# Side-chain swaps in a minibinder against putative phosphoserine phosphatase 2

Our starting design was an 84-residue minibinder that laid its first two helices against putative phosphoserine phosphatase 2 from Eubacteriales. Every structure and outcome here reflects how a structure prediction model saw the interface, with nothing measured at the bench.

The target: MRLFFIRHGMTKGNIEKRYIGCTDEDLCQDGIWQLEKKKAAGIYQEIPNDAVIWSSPKKRCLQTAQILFGNKKLEVEERLQECDFGDWEGKNYMDLKNDPRYQKWIDSGGRLPFPNGEDIQEFKKRCVQACCEILNQEQRKSSCVFVVHGGTIMAILEQFGYPQKGYYDYQCKNGDGYICMVEQDINKNPVLRVQKKCCLREGL

The starting binder: FQESQDKFDKVFFERGAKIYTLMFIAKIIAEAKERLQALGADDGAKQRVASALAERHAELLGVEKTPEIISVLYRYTLDALRRN

A model of the two together, with the target as the first chain:
């Protein structure tokens, strides 16, 4: 089975470099245009027409799936949502740079919880659990698609990605993603062998 | 100090530092700080590490490695390594 990760298209908050987790923004016009351009450039062409499509419930993910796959049925999984950034939702660096709690969070290397938000380890755990359950449910399918968030992709691939890399090594741009082969280790845990990154080629 | 911070804010915000890039830079600095503290490293070691990390930060931010930009990223990193 192949697993395709797609990070949702751009929102206004993404363009403004804001923390957008539980905040339920629409795609912006530039985000829609960019997804259509990426689709025309063929970066999603390896996804079979019969692929089962799983999505985060956020509008930005549902709208991305609509643009890329039309009226195909989506399976929705709440645990694939982005991390809840709590009090920092909708704020950017310039809004937060003088907040002592934000400075403490930066100095911790991002280990402290987001105030009134999700603990990062609990976020990663729910993403991983959802991935395992979906892959088991869909084990007879040839292809599965996750239309999700940057943090969700990083959490899953940190846990199951091969070659093993760090959390932030799996960053990708809005509308980009990864193609993985789904394998199992000796203990029957998932292994996601990264085949390639789905992105626009440099210079195009 | 305030002028240096203003230059760093400009590099971060105007050059399009995404939240994940900021988070990654924060993690890199915190891990380096822990290692330096565990080794009982002096300020000279902090300066050498800050110099190496400044180039990596420029790459992660996607900015040119001009002497001015590297100097800004160096100072930001060194100040962070010196904090308790």
């Amino acid at each position: 089975m192949r697993l395709f990760f797609i990070r949702h298209g751009m929102t206004k908050g993404n363009i403004e470099k804001r923390y957008i987790g539980c905040t339920d923004e629409d795609l912006c016009q530039d985000g829609i245009w960019q997804l259509e351009k990426k689709k025309a450039a063929g970066i999603y062409q390896e996804i079979p027409n019969d692929a089962v499509i799983w999505s985060s419930p956020k509008k930005r993910c549902l709208q991305t799936a609509q643009i890329l796959f039309g009226n195909k049925k989506l399976e929705v999984e709440e645990r694939l949502q982005e991390c809840d950034f709590g009090d920092w939702e909708g704020k950017n660096y310039m809004d937060l740079k003088n907040d002592p709690r934000y400075q403490k969070w930066i100095d911790s290397g991002g280990r402290l919880p987001f105030p009134n938000g999700e603990d990062i380890q609990e976020f990663k755990k729910r993403c991983v659990q959802a991935c395992c359950e979906i892959l088991n449910q869909e084990q007879r399918k040839s292809s599965c698609v996750f239309v999700v968030h940057g943090g969700t992709i990083m959490a899953i691939l940190e846990q199951f990605g091969y070659p093993q890399k760090g959390y932030y090594d799996y960053q990708c741009k809005n509308g980009d993603g990864y193609i993985c082969m789904v394998e199992q280790d000796i203990n029957k845990n998932p292994v996601l062998r990264v085949q390639k990154k789905c992105c626009l080629r440099e210079g195009l | 100090f305030q002028e240096s911070q203003d230059k760093f804010d400009k590099v971060f915000f105007e050059r399009g530092a995404k939240i994940y890039t900021l988070m990654f830079i924060a993690k890199i600095i915190a891990e380096a700080k822990e290692r330096l503290q565990a080794l009982g490293a002096d300020d000279g070691a902090k300066q050498r590490v800050a110099s190496a990390l400044a180039e990596r930060h420029a790459e992660l931010l996607g900015v040119e490695k001009t002497p001015e930009i590297i100097s800004v990223l160096y100072r930001y990193t060194l100040d962070a390594l010196r904090r308790n």

The binder's first helix gathered around target Tyr93. From its second helix, Tyr20 hydrogen-bonded to target Glu82, Met23 sat among the target's aromatic rings, and Phe24 and Lys27 leaned on target Tyr168. Binder Glu34 and Arg83 formed salt bridges with target Arg111 and Asp107, respectively.

Each round was compared with the parent, the best design so far, and only an improvement was carried forward.

## 1. Phe13 to Tyr

Swapping Phe13 to Tyr in the first helix left the modelled interface about level. The phenylalanine had rested against target Asn92 and Met94, while tyrosine kept only Met94. Its added hydroxyl found no hydrogen-bond partner on the target.

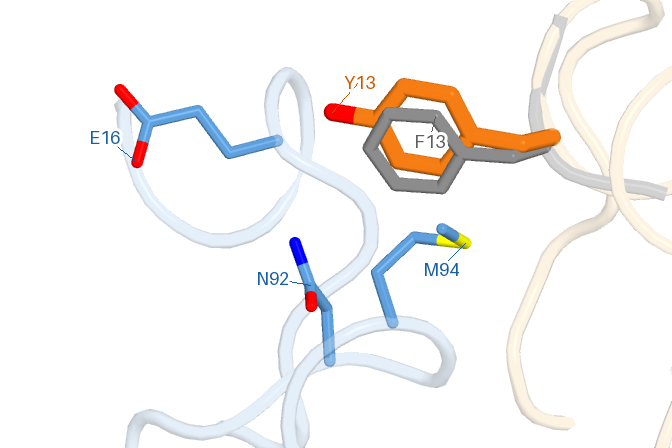
Phe13 to Tyr, with the old side chain gray, the new one orange, and target Glu16, Asn92 and Met94 blue. The close-ups each come from a single predicted structure, whose polar contacts are dashed; some don't hold up in repeat predictions, and the text doesn't count them.

## 2. Ile19 to Phe and Tyr20 to Leu

With Ile19 to Phe and Tyr20 to Leu, the design underperformed badly in silico. Ile19 had touched target Lys17 and Tyr19, and Tyr20 had hydrogen-bonded to target Glu82 and the Gly151 backbone. Now the binder could not be placed reliably. Leucine cannot make those bonds, and phenylalanine may have crowded its site, so either could be responsible.

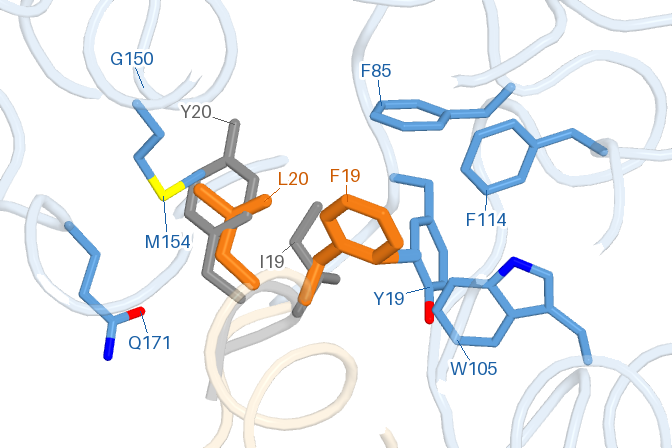
Ile19 to Phe and Tyr20 to Leu, near target Tyr19, Phe85 and Met154.

## 3. Ala30 to Gly and Glu31 to Lys

Further along the second helix came Ala30 to Gly and Glu31 to Lys, and the modelled interface deteriorated sharply. The original residues had only grazed the target, yet no dependable pose remained. Perhaps glycine loosened the helix, or lysine repelled target Arg111.

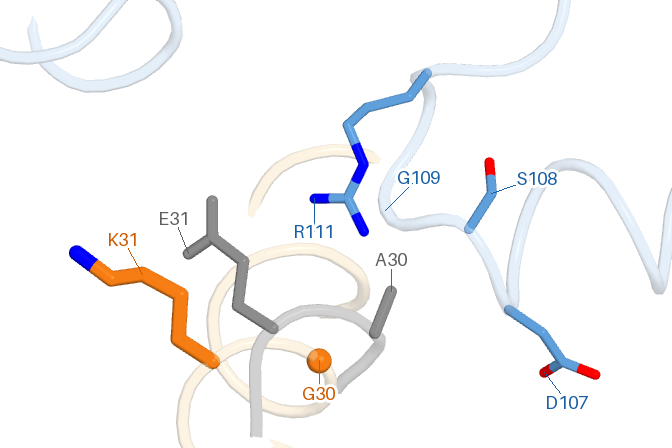
Ala30 to Gly and Glu31 to Lys, beside target Asp107, Ser108, Gly109 and Arg111.

## 4. Phe24 to Ser

Phe24 to Ser underperformed the parent in silico by a wide margin. The ring had lain against target Tyr168, and with serine the binder's placement became uncertain. A small polar group was probably a poor partner for that aromatic surface.

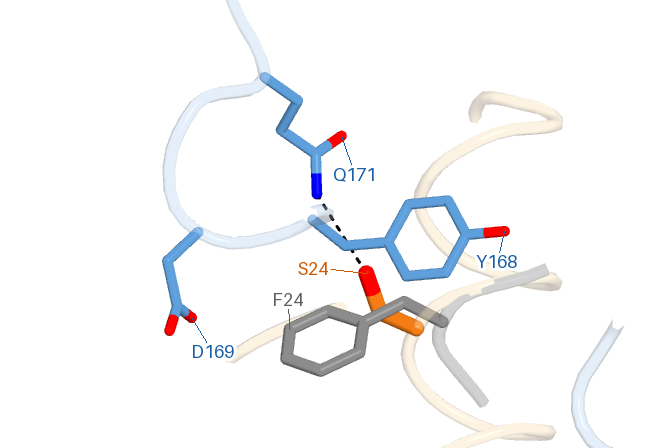
Phe24 to Ser, with target Tyr168, Asp169 and Gln171.

## 5. Glu34 to Tyr

Glu34 to Tyr made little difference in silico. The salt bridge to target Arg111 disappeared and tyrosine found no lasting contact, suggesting that this charge pair contributed little.

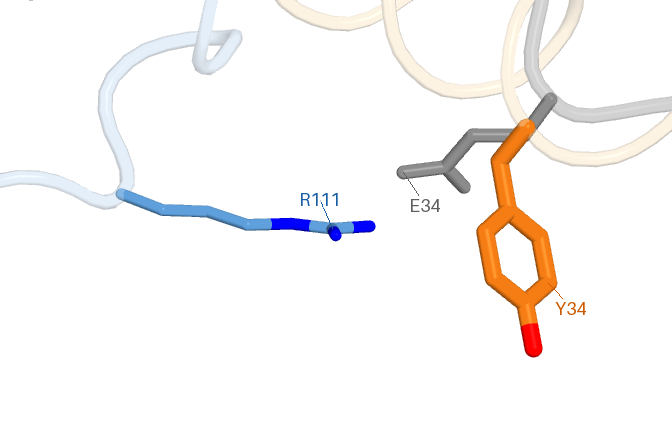
Glu34 to Tyr, beside target Arg111.

## 6. Asp9 to Met

Back in the first helix, Asp9 to Met improved the modelled interface greatly and entered the parent. Aspartate had hydrogen-bonded to target Tyr93 and touched Lys97; methionine simply packed against the tyrosine. Binder Gln2 and Asp6 gained hydrogen bonds to that same residue, although Phe12, Phe13 and Ala26 lost some packing. A flexible, nonpolar side chain plausibly suited the ring better, leaving the polar work to its neighbours.

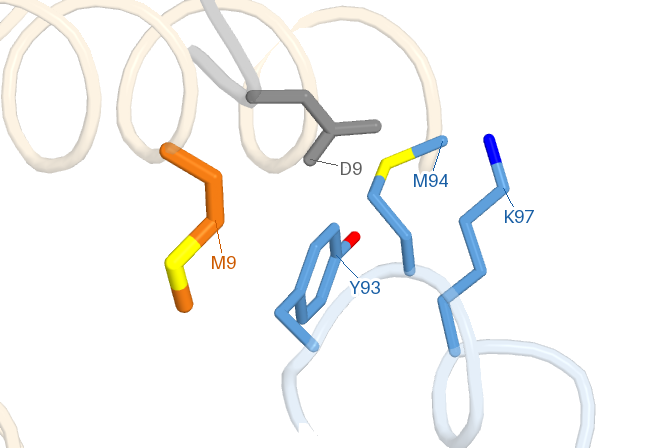
Asp9 to Met, with target Tyr93, Met94 and Lys97.

## 7. Arg83 to Lys

Near the binder's tail, Arg83 to Lys underperformed heavily in silico. Lysine kept the salt bridge to target Asp107, and binder Gly16 even gained a backbone hydrogen bond to target Lys17. The contacts did not explain this loss.

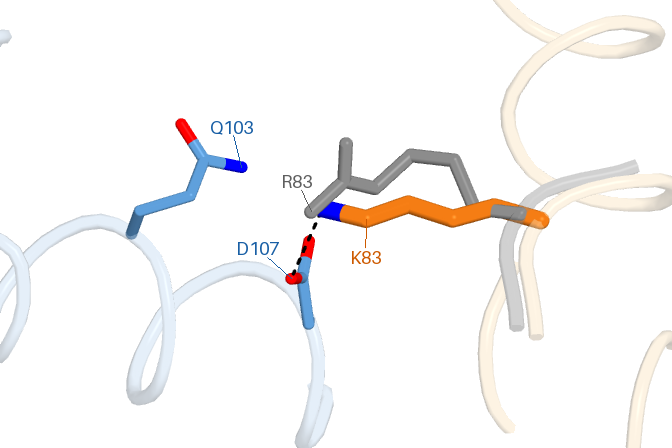
Arg83 to Lys, near target Gln103 and Asp107.

## 8. Phe13 to Asn and Phe24 to Val

After Phe13 to Asn and Phe24 to Val, the modelled interface deteriorated severely. In this parent, Phe13 had covered target Lys17, Asn92 and Tyr93, whereas asparagine merely brushed Lys17. Valine still reached target Tyr168, but binder Met23 and Lys27 lost aromatic contacts. Removing both rings may have unsettled the packing, though their shares could not be separated.

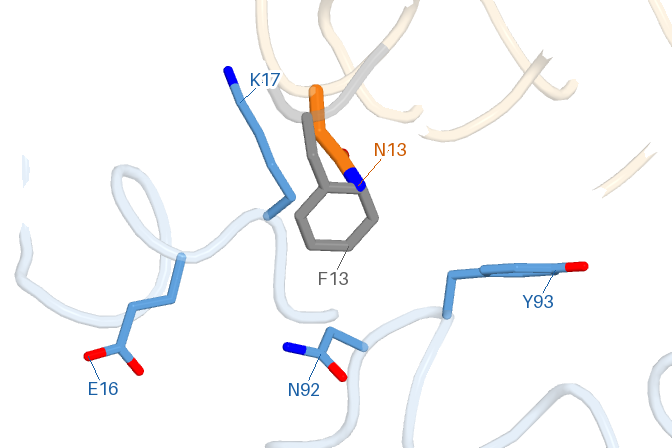
Phe13 to Asn, with target Glu16, Lys17, Asn92 and Tyr93.

## 9. Ala17 to Arg and Tyr20 to Phe

Together, Ala17 to Arg and Tyr20 to Phe greatly underperformed the parent in silico. Loop position 17 hardly met the target in either form. Without its hydroxyl, the ring at 20 lost its hydrogen bonds to target Glu82 and Gly151 and settled against Phe85, Phe123 and Tyr167. Binder Met23 and Lys27 again lost packing. The hydroxyl was the likelier cause, but it was never removed alone.

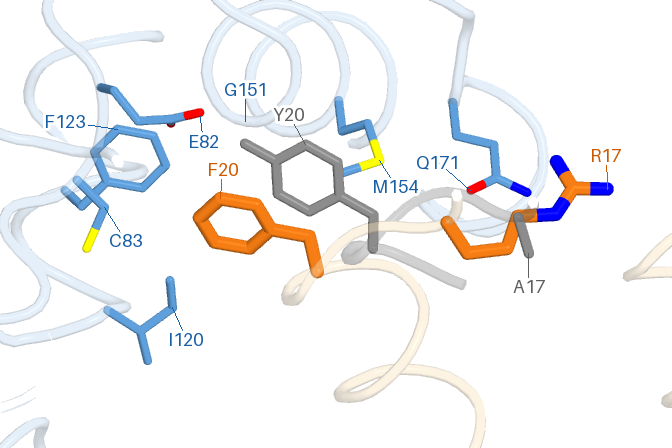
Ala17 to Arg and Tyr20 to Phe, with the old binder laid onto the new pose near target Glu82, Phe123, Gly151 and Gln171.

## 10. Lys18 to Asp

In the loop between the first two helices, Lys18 to Asp outperformed the parent in silico and was kept. Lysine had rested on target Gln171 and Cys172. Aspartate instead formed a salt bridge with target Arg7, while the backbone of binder Arg15 gained a hydrogen bond to target Lys17. A negative charge apparently suited this basic patch.

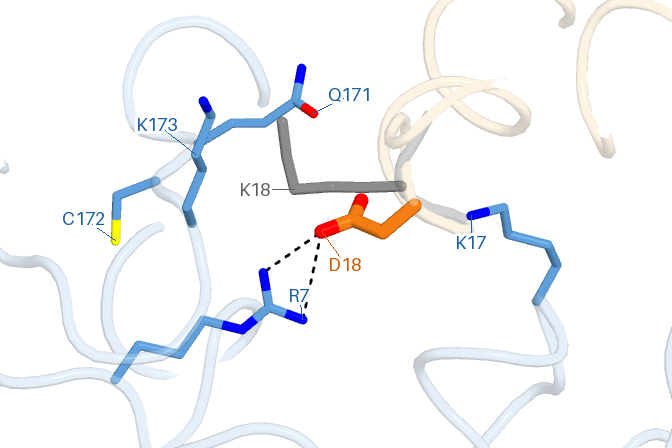
Lys18 to Asp, with target Arg7, Lys17, Gln171 and Cys172.

## 11. Asp18 to Lys and Phe24 to Ala

This round paired Asp18 to Lys with Phe24 to Ala, and the modelled interface deteriorated. The bridge to target Arg7 and the new backbone bond both went, while alanine still touched target Tyr168. Undoing the previous swap could account for the decline, so alanine's own cost remained unclear.

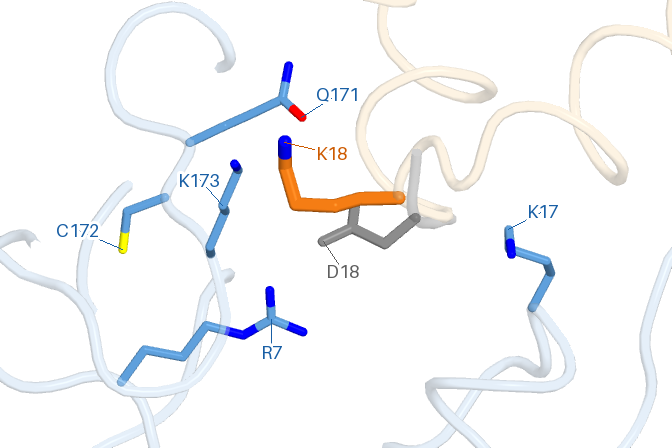
Asp18 to Lys, with target Arg7, Lys17, Gln171 and Cys172.

## 12. Arg15 to Ser and Ala26 to Phe

With Arg15 to Ser and Ala26 to Phe, the modelled interface improved, and both swaps joined the parent. Serine preserved the loop's backbone hydrogen bond to target Lys17, and binder Phe12 added another. On the second helix, alanine had reached only target Gly109, whereas phenylalanine also covered Trp105 and Ile106. Filling that hydrophobic space may have helped, but neither swap was tested separately.

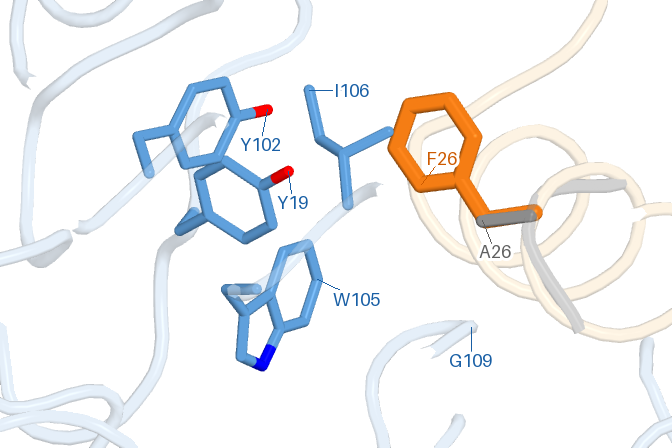
Ala26 to Phe, among target Tyr102, Trp105, Ile106 and Gly109.

## 13. Lys27 to Leu

Lys27 to Leu roughly matched the parent in silico. Leucine kept the contact with target Tyr168 and added Arg111. Lysine's hydrocarbon stem had probably mattered more than its charge.

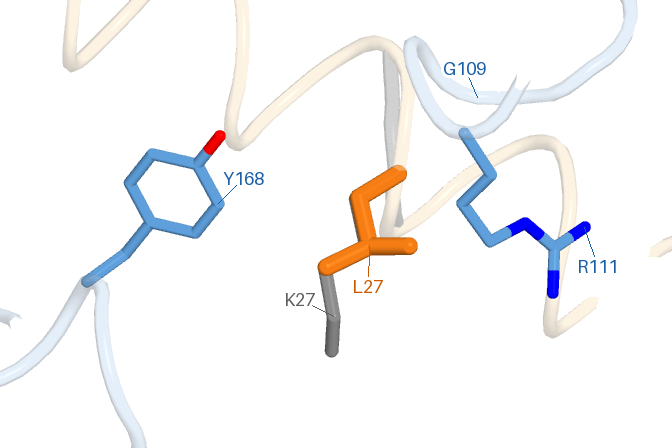
Lys27 to Leu, near target Gly109, Arg111 and Tyr168.

## 14. Gln2 to Arg

At the start of the first helix, Gln2 to Arg left the modelled interface no better or worse. A hydrogen bond to target Tyr93 gave way to bonds with Asn98 and the Lys97 backbone, seemingly an even trade.

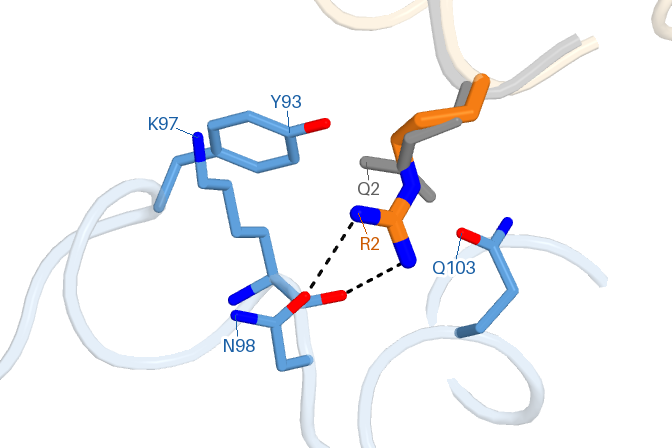
Gln2 to Arg, with target Tyr93, Lys97 and Asn98.

## 15. Gln5 to Phe and Phe24 to Ile

Combining Gln5 to Phe with Phe24 to Ile gave a design that underperformed in silico. Glutamine's hydrogen bonds to target Tyr93 and Gln103 were lost, leaving a ring against Tyr93 and Ile106. Isoleucine touched target Tyr168 and Gln171, but binder Thr21 lost its backbone bond to the latter. The added packing may not have repaid the missing bonds, and either swap could have contributed.

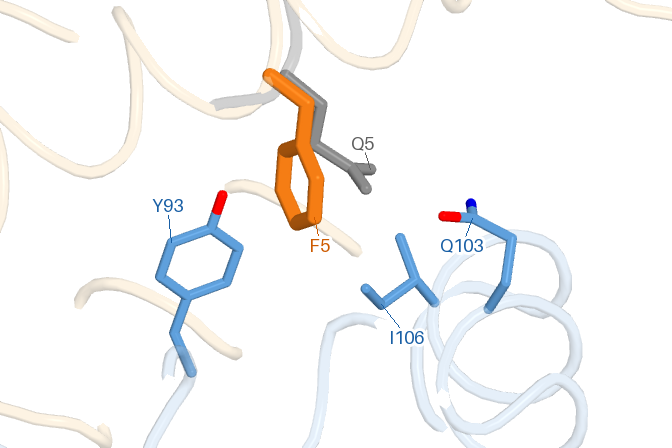
Gln5 to Phe, beside target Tyr93, Gln103 and Ile106.

## 16. Phe24 to Met

Under Phe24 to Met, the modelled interface held steady. Methionine lay against target Tyr168 as the ring had, suggesting that a sizeable nonpolar side chain could serve without being aromatic.

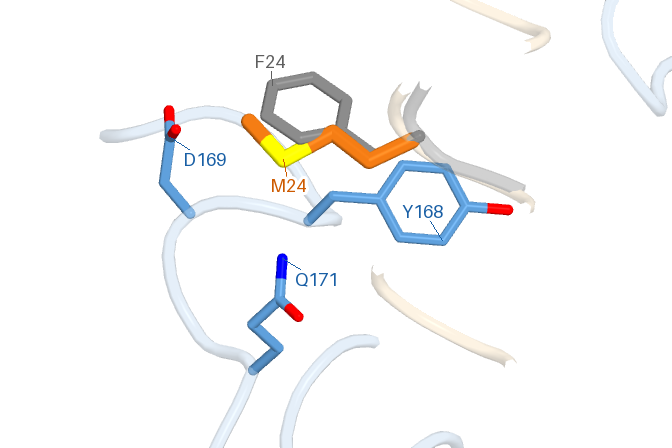
Phe24 to Met, with target Tyr168, Asp169 and Gln171.

## 17. Asp6 to Gly

Asp6 to Gly performed about as well as the parent in silico. This first-helix position gave up its salt bridge to target Lys97, and both it and binder Gln2 lost hydrogen bonds to target Tyr93. Those polar links appeared dispensable.

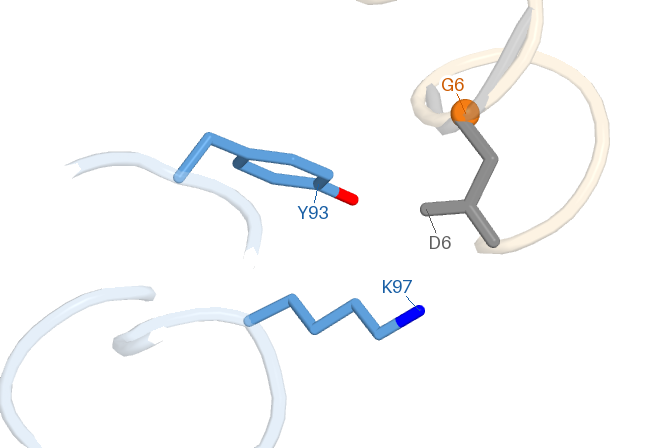
Asp6 to Gly, near target Tyr93 and Lys97.

## What this target wants from a binder

The best design overall came from round 12. Carrying Asp9 to Met, Arg15 to Ser, Lys18 to Asp and Ala26 to Phe, it far outperformed the start in silico.

Its sequence: FQESQDKFMKVFFESGADIYTLMFIFKIIAEAKERLQALGADDGAKQRVASALAERHAELLGVEKTPEIISVLYRYTLDALRRN

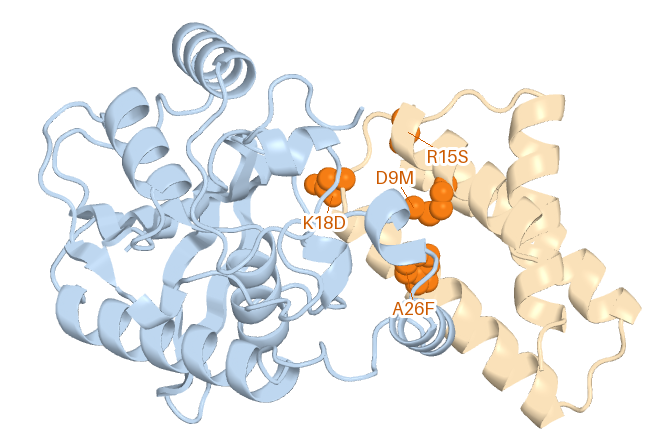
The final complex, with the target pale blue, the binder pale orange, and side chains that differ from the start as orange spheres.

So what did the predictions favor? The clearest preferences were methionine at binder position 9, against target Tyr93, and aspartate at 18, facing target Arg7. Phenylalanine at 26, over target Trp105 and Ile106, was favored in company with serine at 15.

They also favored keeping binder Tyr20, bonded to target Glu82, an aromatic ring at 13, phenylalanine or methionine at 24 and, for unclear reasons, arginine at 83. Binder Met23 sat in the target's aromatic cluster but was never varied. Positions 2, 6, 27 and 34 each tolerated the swap tried, so a visible hydrogen bond or salt bridge was not always an important one.

The predictions argued against serine at 24 and lysine at 18 or 83. Less certainly, because these swaps came in pairs, they disfavored losing the hydroxyl at 20 or the ring at 13, placing phenylalanine at 5 or 19, putting a branched side chain at 24, and combining glycine at 30 with lysine at 31.